# Mutating an antibody Fv against Immunity protein 50

The target was Immunity protein 50 of a polymorphic toxin system from the Rhizobium/Agrobacterium group.

Target sequence: MVIDNFDDLPLAKCWEYRFVEELVVKRISPVGFLDIKMVLTKQVPASSERITVHFDQCVEFRPDRMFILSGLDLQIEPKRSAFFEEVRFRIFDRENDAFEFLCGGFIFEIANVP

Starting Fv, with VH and VL each numbered sequentially: VH: EVQLEQSGAELMKPGASVKISCKATGYTFTDSEMEWIKQRPGHSLEWIGEIDPKNGATYYNEKVKGKVTFTADASSNTAYMQLSSLTSEDSAVYYCARDYHGLNYWGQGTTLTVSS VL: DIELTQSPATLSVTPGDSVSLSCRASQSVQNYLHWYQQKSHESPRLLIKYANDLQSGIPSRFSGSGSGTDFTLSINSVETEDFGVYFCQQTGSDLVTFGGGTKLDIK

Structure prediction before any mutation:
Amino acid sequence: MVIDNFDDLPLAKCWEYRFVEELVVKRISPVGFLDIKMVLTKQVPASSERITVHFDQCVEFRPDRMFILSGLDLQIEPKRSAFFEEVRFRIFDRENDAFEFLCGGFIFEIANVP
Amino acid sequence: EVQLEQSGAELMKPGASVKISCKATGYTFTDSEMEWIKQRPGHSLEWIGEIDPKNGATYYNEKVKGKVTFTADASSNTAYMQLSSLTSEDSAVYYCARDYHGLNYWGQGTTLTVSS
Amino acid sequence: DIELTQSPATLSVTPGDSVSLSCRASQSVQNYLHWYQQKSHESPRLLIKYANDLQSGIPSRFSGSGSGTDFTLSINSVETEDFGVYFCQQTGSDLVTFGGGTKLDIK
């Protein structure tokens, strides 16, 4: 199941996945846009259910120390930027302010969900 | 301590232009967007738009397109809103507000009165 | 545009009463709804962000609840300093909008 729009975002139930297992930041273009991948789990260190979210056309990525290892509360808020016309969302951690960035879009990949 | 200090009340005639200032202190001016909000007497708050002082980029509510212009001067930590071709519908209190995980710091408001 | 409808328009209460103020959105804003207080002749003041997150420095008698389209601001044991107008605001769409306000008056 793929969730790639704001209206369907609650179907991802991202509030249940509080722990970052994997964070990948990839430089995609010479103009400084990034792709960011997060793999989130319900618990650590034991094996748990996972979701993967991909953020595209990301700018202004501001990770704050190693607080990413704490539990988080991932938020995807509508946001426009006149300077970055591609930007549609602001991504941040409401729990610990572990990160903040802007992005153009997102895709959640959720296996075995109808 | 974050403070936003706006310029004083304005009495204007229809057709004129006015520029309202908002001076920021207590934080790094270029780290946050500055929002502008209108409140007419007996009406709710209306979002006018925002400016990113880091790069000067602006985003306007479509309803005010062509009416307002935002600028920012990082050397003076001051944001500006200019309203043009004033009408009586522009009579309102105008607020600047810092967006830092919500509109948590507001200026004191600038009252604009447009009368013939 | 997402319309925010606040009810009641005016609520008259005695200090010590507990009250609930409603904000309803014309379409889902998820948890991206915020509450502000505006006292007479003052600027708005942020009370609650993201539906239920109490802003630093706001008394614990204020609380927020709801998600999607239906939101509530609750004030437990109203104090005299709480009288004024309360606005909701949504950031769950490209265009930020505010509700029409609820005036909390002394009875």

All structures and effects described here came from computational prediction, not measurement.

## Round 1: VH A57G + H101R

VH Ala57 rested against target Ala82 and Phe83, while VH His101 only grazed target Arg90, Asp97 and Glu100.

The pair outperformed the starting design in silico and became the baseline. Arg101 formed salt bridges with target Asp97 and Glu100, packed against Phe92 and hydrogen-bonded to the Asp93 backbone. Gly57 kept little contact, and VL Tyr50 picked up target Glu77. A long cation reaching an acidic patch probably explained the gain, though neither mutation was tested alone.

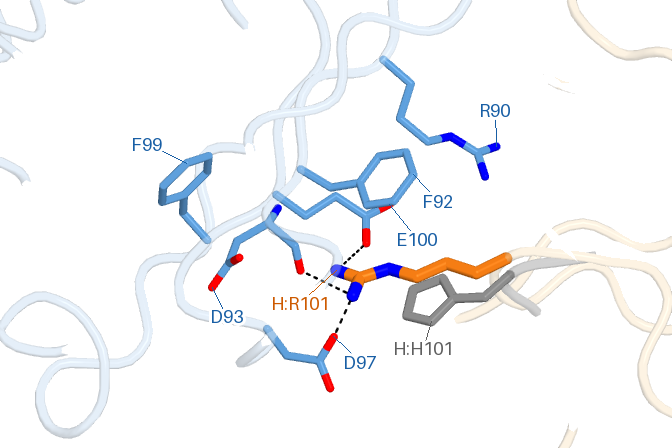
VH H101R near target Phe92, Asp93, Asp97 and Glu100, with the old side chain gray, the new one orange and target residues blue. Throughout, dashed lines are the polar contacts of just the one model drawn; the text follows the consensus of the predictions, so the two can differ.

## Round 2: VL Y32F

VL Tyr32 lay against target Phe6, Gln75, Ile76 and Glu77, hydrogen-bonding to the Ile76 backbone.

In silico, this mutation outperformed the baseline and was carried forward. Phe32 gave up the hydrogen bond and exchanged target Gln75 for Pro78, while VL Tyr50 lost target Glu77. This partly nonpolar surface seemed to prefer a ring without a hydroxyl, which is costly to bury.

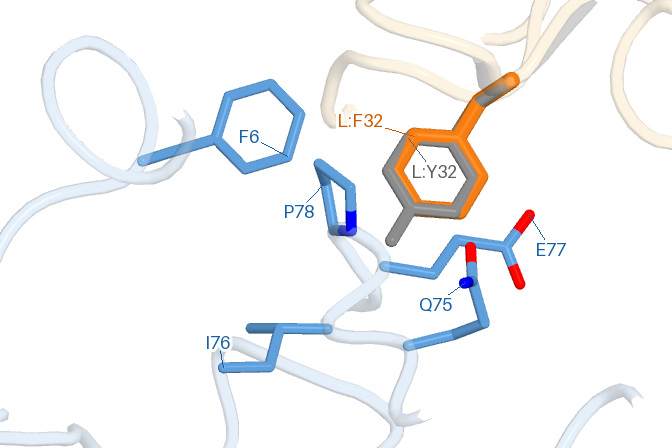
VL Y32F with target Phe6 and Gln75 through Pro78.

## Round 3: VL F32L + G92S

VL Phe32 covered target Phe6, Ile76, Glu77 and Pro78; VL Gly92 brushed target Phe6 and Pro78.

The variant underperformed the baseline in silico. Leu32 no longer reached target Ile76, Ser92 added no contact, and VL Thr91 lost its hydrogen bond to target Glu77, although VL Tyr50 gained one. Leucine may have filled the site less well than a flat ring.

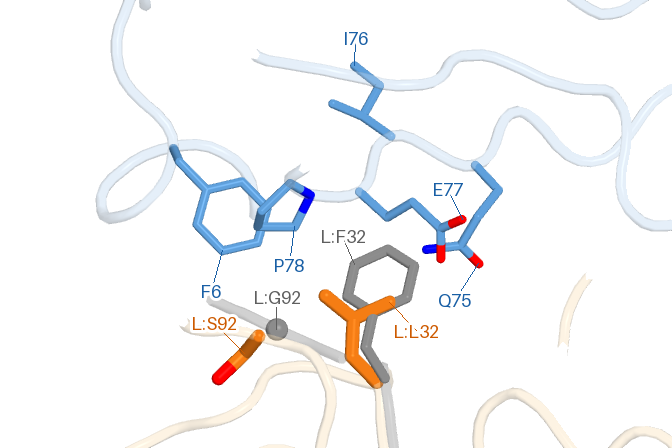
VL F32L + G92S beside target Phe6, Ile76, Glu77 and Pro78.

## Round 4: VL Y50H + S93R

VL Tyr50 packed against target Phe92 and Arg94, with a backbone hydrogen bond to the latter. VL Ser93 scarcely reached target Pro78.

Together the mutations underperformed in silico. His50 kept the tyrosine's contacts, and Arg93 met target Phe6 and formed a salt bridge with Asp7. However, VL Phe32 shifted off target Pro78, and VL Asp94 stopped packing against target Arg80. These disturbances possibly outweighed the new bridge.

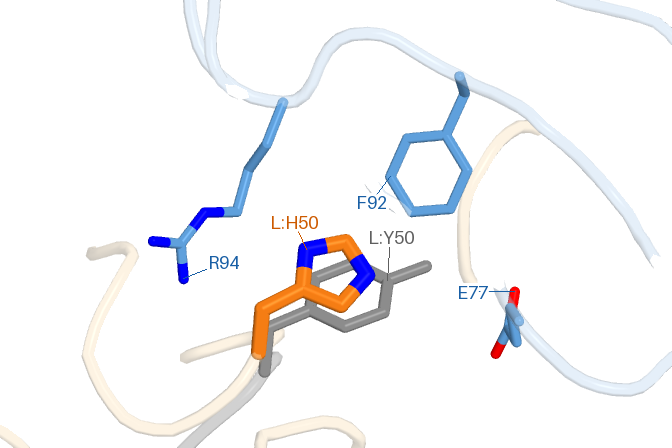
VL Y50H with target Glu77, Phe92 and Arg94.

## Round 5: VH Y59G + VL G92L

VH Tyr59 leaned on target Arg80, and VL Gly92 lightly touched target Phe6 and Pro78.

This design underperformed by a wide margin in silico. No reliable complex was predicted, so contacts could not explain the result. Removing the tyrosine's support or crowding the glycine's position could each have contributed.

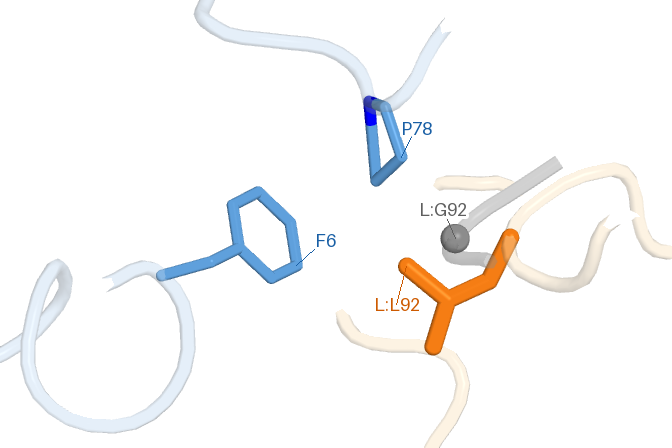
VL G92L with target Phe6 and Pro78.

## Round 6: VL Q30E + F32Y

VL Gln30 hydrogen-bonded to the backbone of target Phe6 and packed against Phe6 and Pro10. VL Phe32 sat on target Phe6 and Ile76 through Pro78.

In silico, the pair heavily underperformed the baseline. Glu30 retained packing but lost the hydrogen bond, while Tyr32 regained its bond to target Ile76. Reversing round 2 likely cost something, and glutamate, unable to donate to a backbone carbonyl, may have added to the loss.

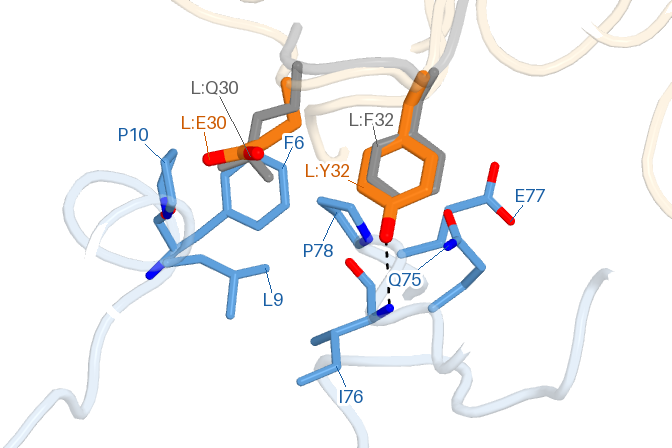
VL Q30E + F32Y among target Phe6, Leu9, Pro10 and Ile76.

## Round 7: VL D94F

VL Asp94 packed against target Arg80 and formed a salt bridge with it.

The mutant roughly matched the baseline in silico and was not kept. Phe94 spread across target Pro78, Lys79, Arg80 and Arg88. Broader packing, perhaps on the aliphatic parts of those side chains, apparently offset the lost charge pair.

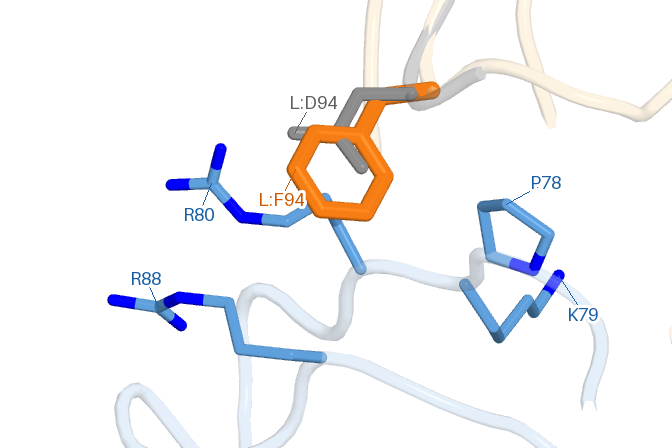
VL D94F beside target Pro78, Lys79, Arg80 and Arg88.

## Round 8: VH K54E

VH Lys54 formed a salt bridge with target Glu60.

Performance in silico was about level, and the baseline stayed. Glu54 put a negative charge close to target Glu60. Tolerance of a full charge reversal suggested that this bridge contributed little, perhaps because water screened it.

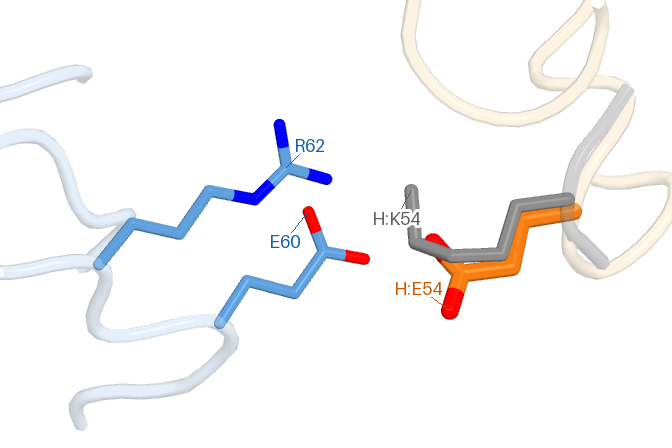
VH K54E near target Glu60 and Arg62.

## Round 9: VH N55S + VL F32M

VH Asn55 rested on target Phe83, and VL Phe32 on target Phe6, Ile76, Glu77 and Pro78.

The combination underperformed in silico. Ser55 still met target Phe83, but Met32 held only target Phe6 and Glu77, and VH Lys54 lost its salt bridge. As with leucine, reduced coverage at VL position 32 was a plausible cause, though not an isolated one.

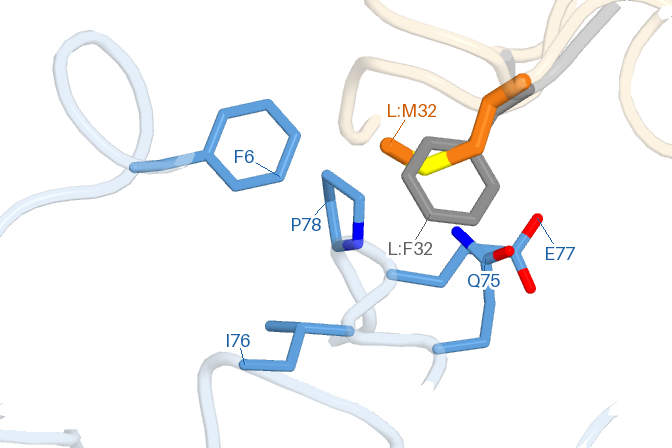
VL F32M with target Phe6, Ile76, Glu77 and Pro78.

## Round 10: VL Q30G + S93V

VL Gln30 engaged target Phe6 and Pro10, including the Phe6 backbone; VL Ser93 skimmed target Pro78.

The result was severe underperformance in silico. Gly30 hardly reached target Phe6, Val93 made no lasting contact, and VL Asn52 lost a hydrogen bond to target Arg94. Taken with round 6, this pointed to the glutamine's amide as important, although both rounds included a second mutation.

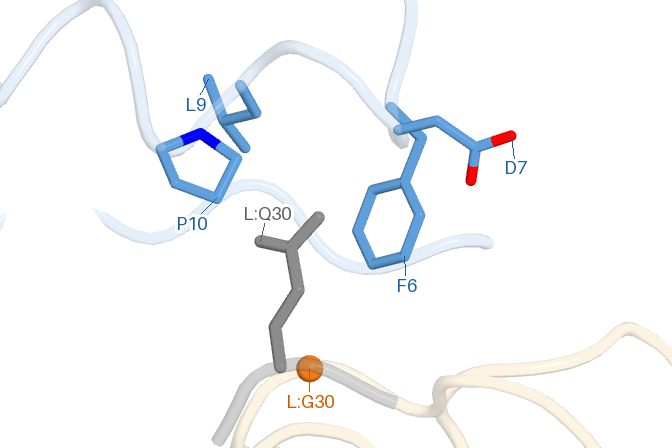
VL Q30G near target Phe6, Asp7, Leu9 and Pro10.

## Round 11: VH K54L + VL F32Y

VH Lys54 paired with target Glu60, while VL Phe32 contacted target Phe6 and Ile76 through Pro78.

Against the baseline, these mutations underperformed in silico. Leu54 found no stable partner, and Tyr32 bonded to the target Ile76 backbone but left Pro78. Since VH position 54 had tolerated charge reversal, the restored hydroxyl was the likelier cause.

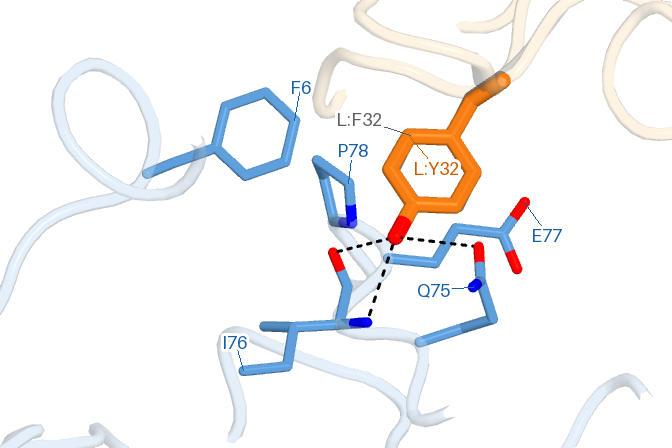
VL F32Y beside target Phe6 and Gln75 through Pro78.

## Round 12: VL T91P

VL Thr91 hydrogen-bonded to target Glu77.

This single mutation greatly underperformed in silico. Pro91 made a backbone hydrogen bond with target Arg80 instead, and nearby charges changed partners. VH Glu50 switched from target Lys79 to Arg80, VH Asp99 took up target Lys79, and VL Asp94 lost target Arg80. Proline removed the hydroxyl and probably distorted the loop, costing more than the new pairings returned.

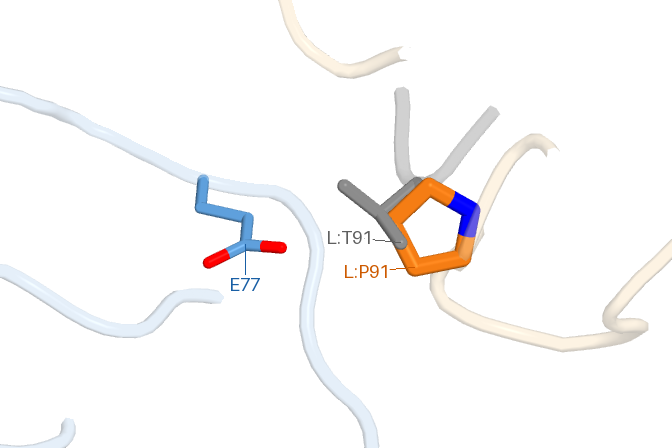
VL T91P with target Glu77.

## Round 13: VL N31S + D53N

VL Asn31 hydrogen-bonded to target Gln75, and VL Asp53 formed a salt bridge with target Arg94.

The double mutant underperformed in silico. Ser31 and Asn53 each kept only a glancing contact with the former partner. Serine was presumably too short, and asparagine lacked the charge; either loss could have mattered.

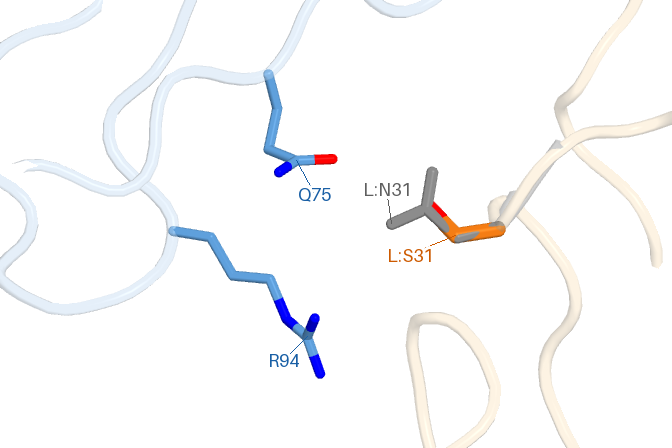
VL N31S with target Gln75 and Arg94.

## Round 14: VH Y59L + VL D94L

VH Tyr59 and VL Asp94 both packed against target Arg80, the aspartate also forming a salt bridge.

In silico, the pair outperformed the baseline and replaced it. Leu59 covered target Arg80, Ser81 and Ala82, while Leu94 covered target Pro78, Lys79, Arg80 and Arg88. Wider nonpolar packing around this loop likely outweighed the lost bridge. Phe94 had reached the same residues without a gain, so leucine's shape, Leu59 or both may have made the difference.

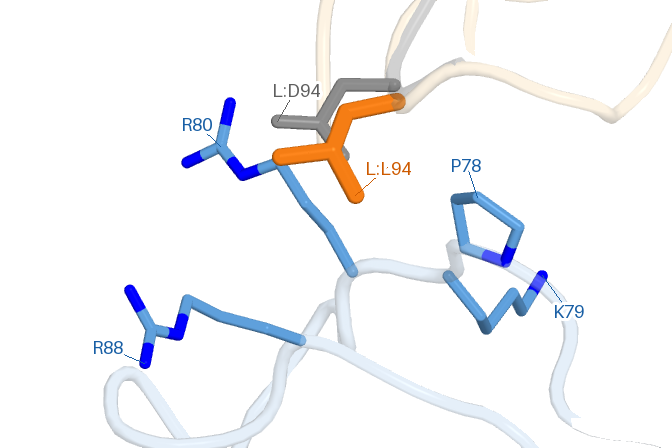
VL D94L beside target Pro78, Lys79, Arg80 and Arg88.

## Round 15: VH D52Q + VL H34A

VH Asp52 sat near the like-charged target Glu60, and VL His34 only just reached target Glu77.

The variant performed on a par with the baseline in silico and was set aside. Gln52 hydrogen-bonded to target Ser81 and packed against Ala82, while Ala34 had no persistent contact. The contacts did not explain why relieving the charge clash brought no gain.

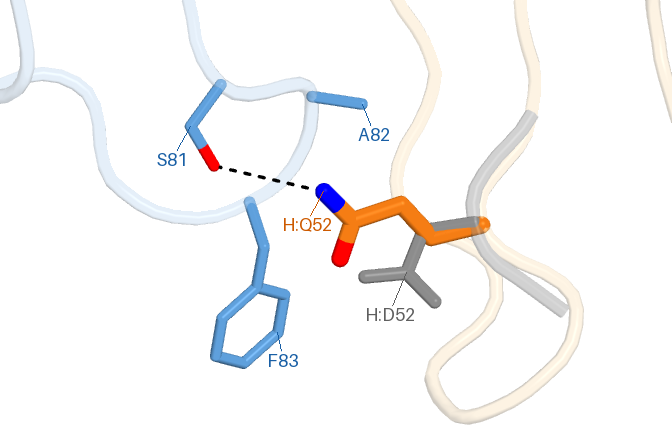
VH D52Q near target Ser81, Ala82 and Phe83.

## Final design and the target's preferences

The best design came from round 14 and carried VH A57G + Y59L + H101R and VL Y32F + D94L. It far outperformed the starting Fv in silico, with a confidently predicted interface.

Final sequence: VH: EVQLEQSGAELMKPGASVKISCKATGYTFTDSEMEWIKQRPGHSLEWIGEIDPKNGGTLYNEKVKGKVTFTADASSNTAYMQLSSLTSEDSAVYYCARDYRGLNYWGQGTTLTVSS VL: DIELTQSPATLSVTPGDSVSLSCRASQSVQNFLHWYQQKSHESPRLLIKYANDLQSGIPSRFSGSGSGTDFTLSINSVETEDFGVYFCQQTGSLLVTFGGGTKLDIK

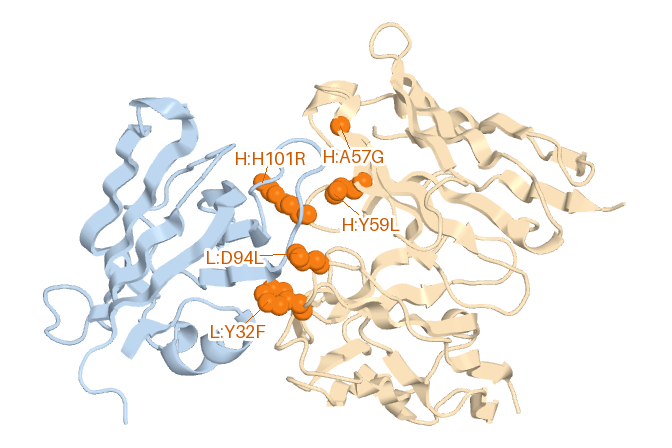
The final complex, with the target pale blue, the binder pale orange and side chains that differ from the start as orange spheres.

The predictions favored phenylalanine at VL 32, against target Phe6 and Ile76 through Pro78. Around it they favored hydrogen-bonding side chains: VL Gln30 for the target Phe6 backbone and VL Thr91 for target Glu77. Paired mutations also supported arginine at VH 101 for target Asp97, leucines at VH 59 and VL 94 around target Arg80, and keeping VL Asn31 and Asp53 for target Gln75 and Arg94. Charge at VH 52 and 54 seemed to matter little.

The clearest thing to avoid was proline at VL 91. Predictions also disfavored designs that replaced VL Gln30, put tyrosine, leucine or methionine at VL 32, or carried VL Y50H + S93R or VH Y59G + VL G92L.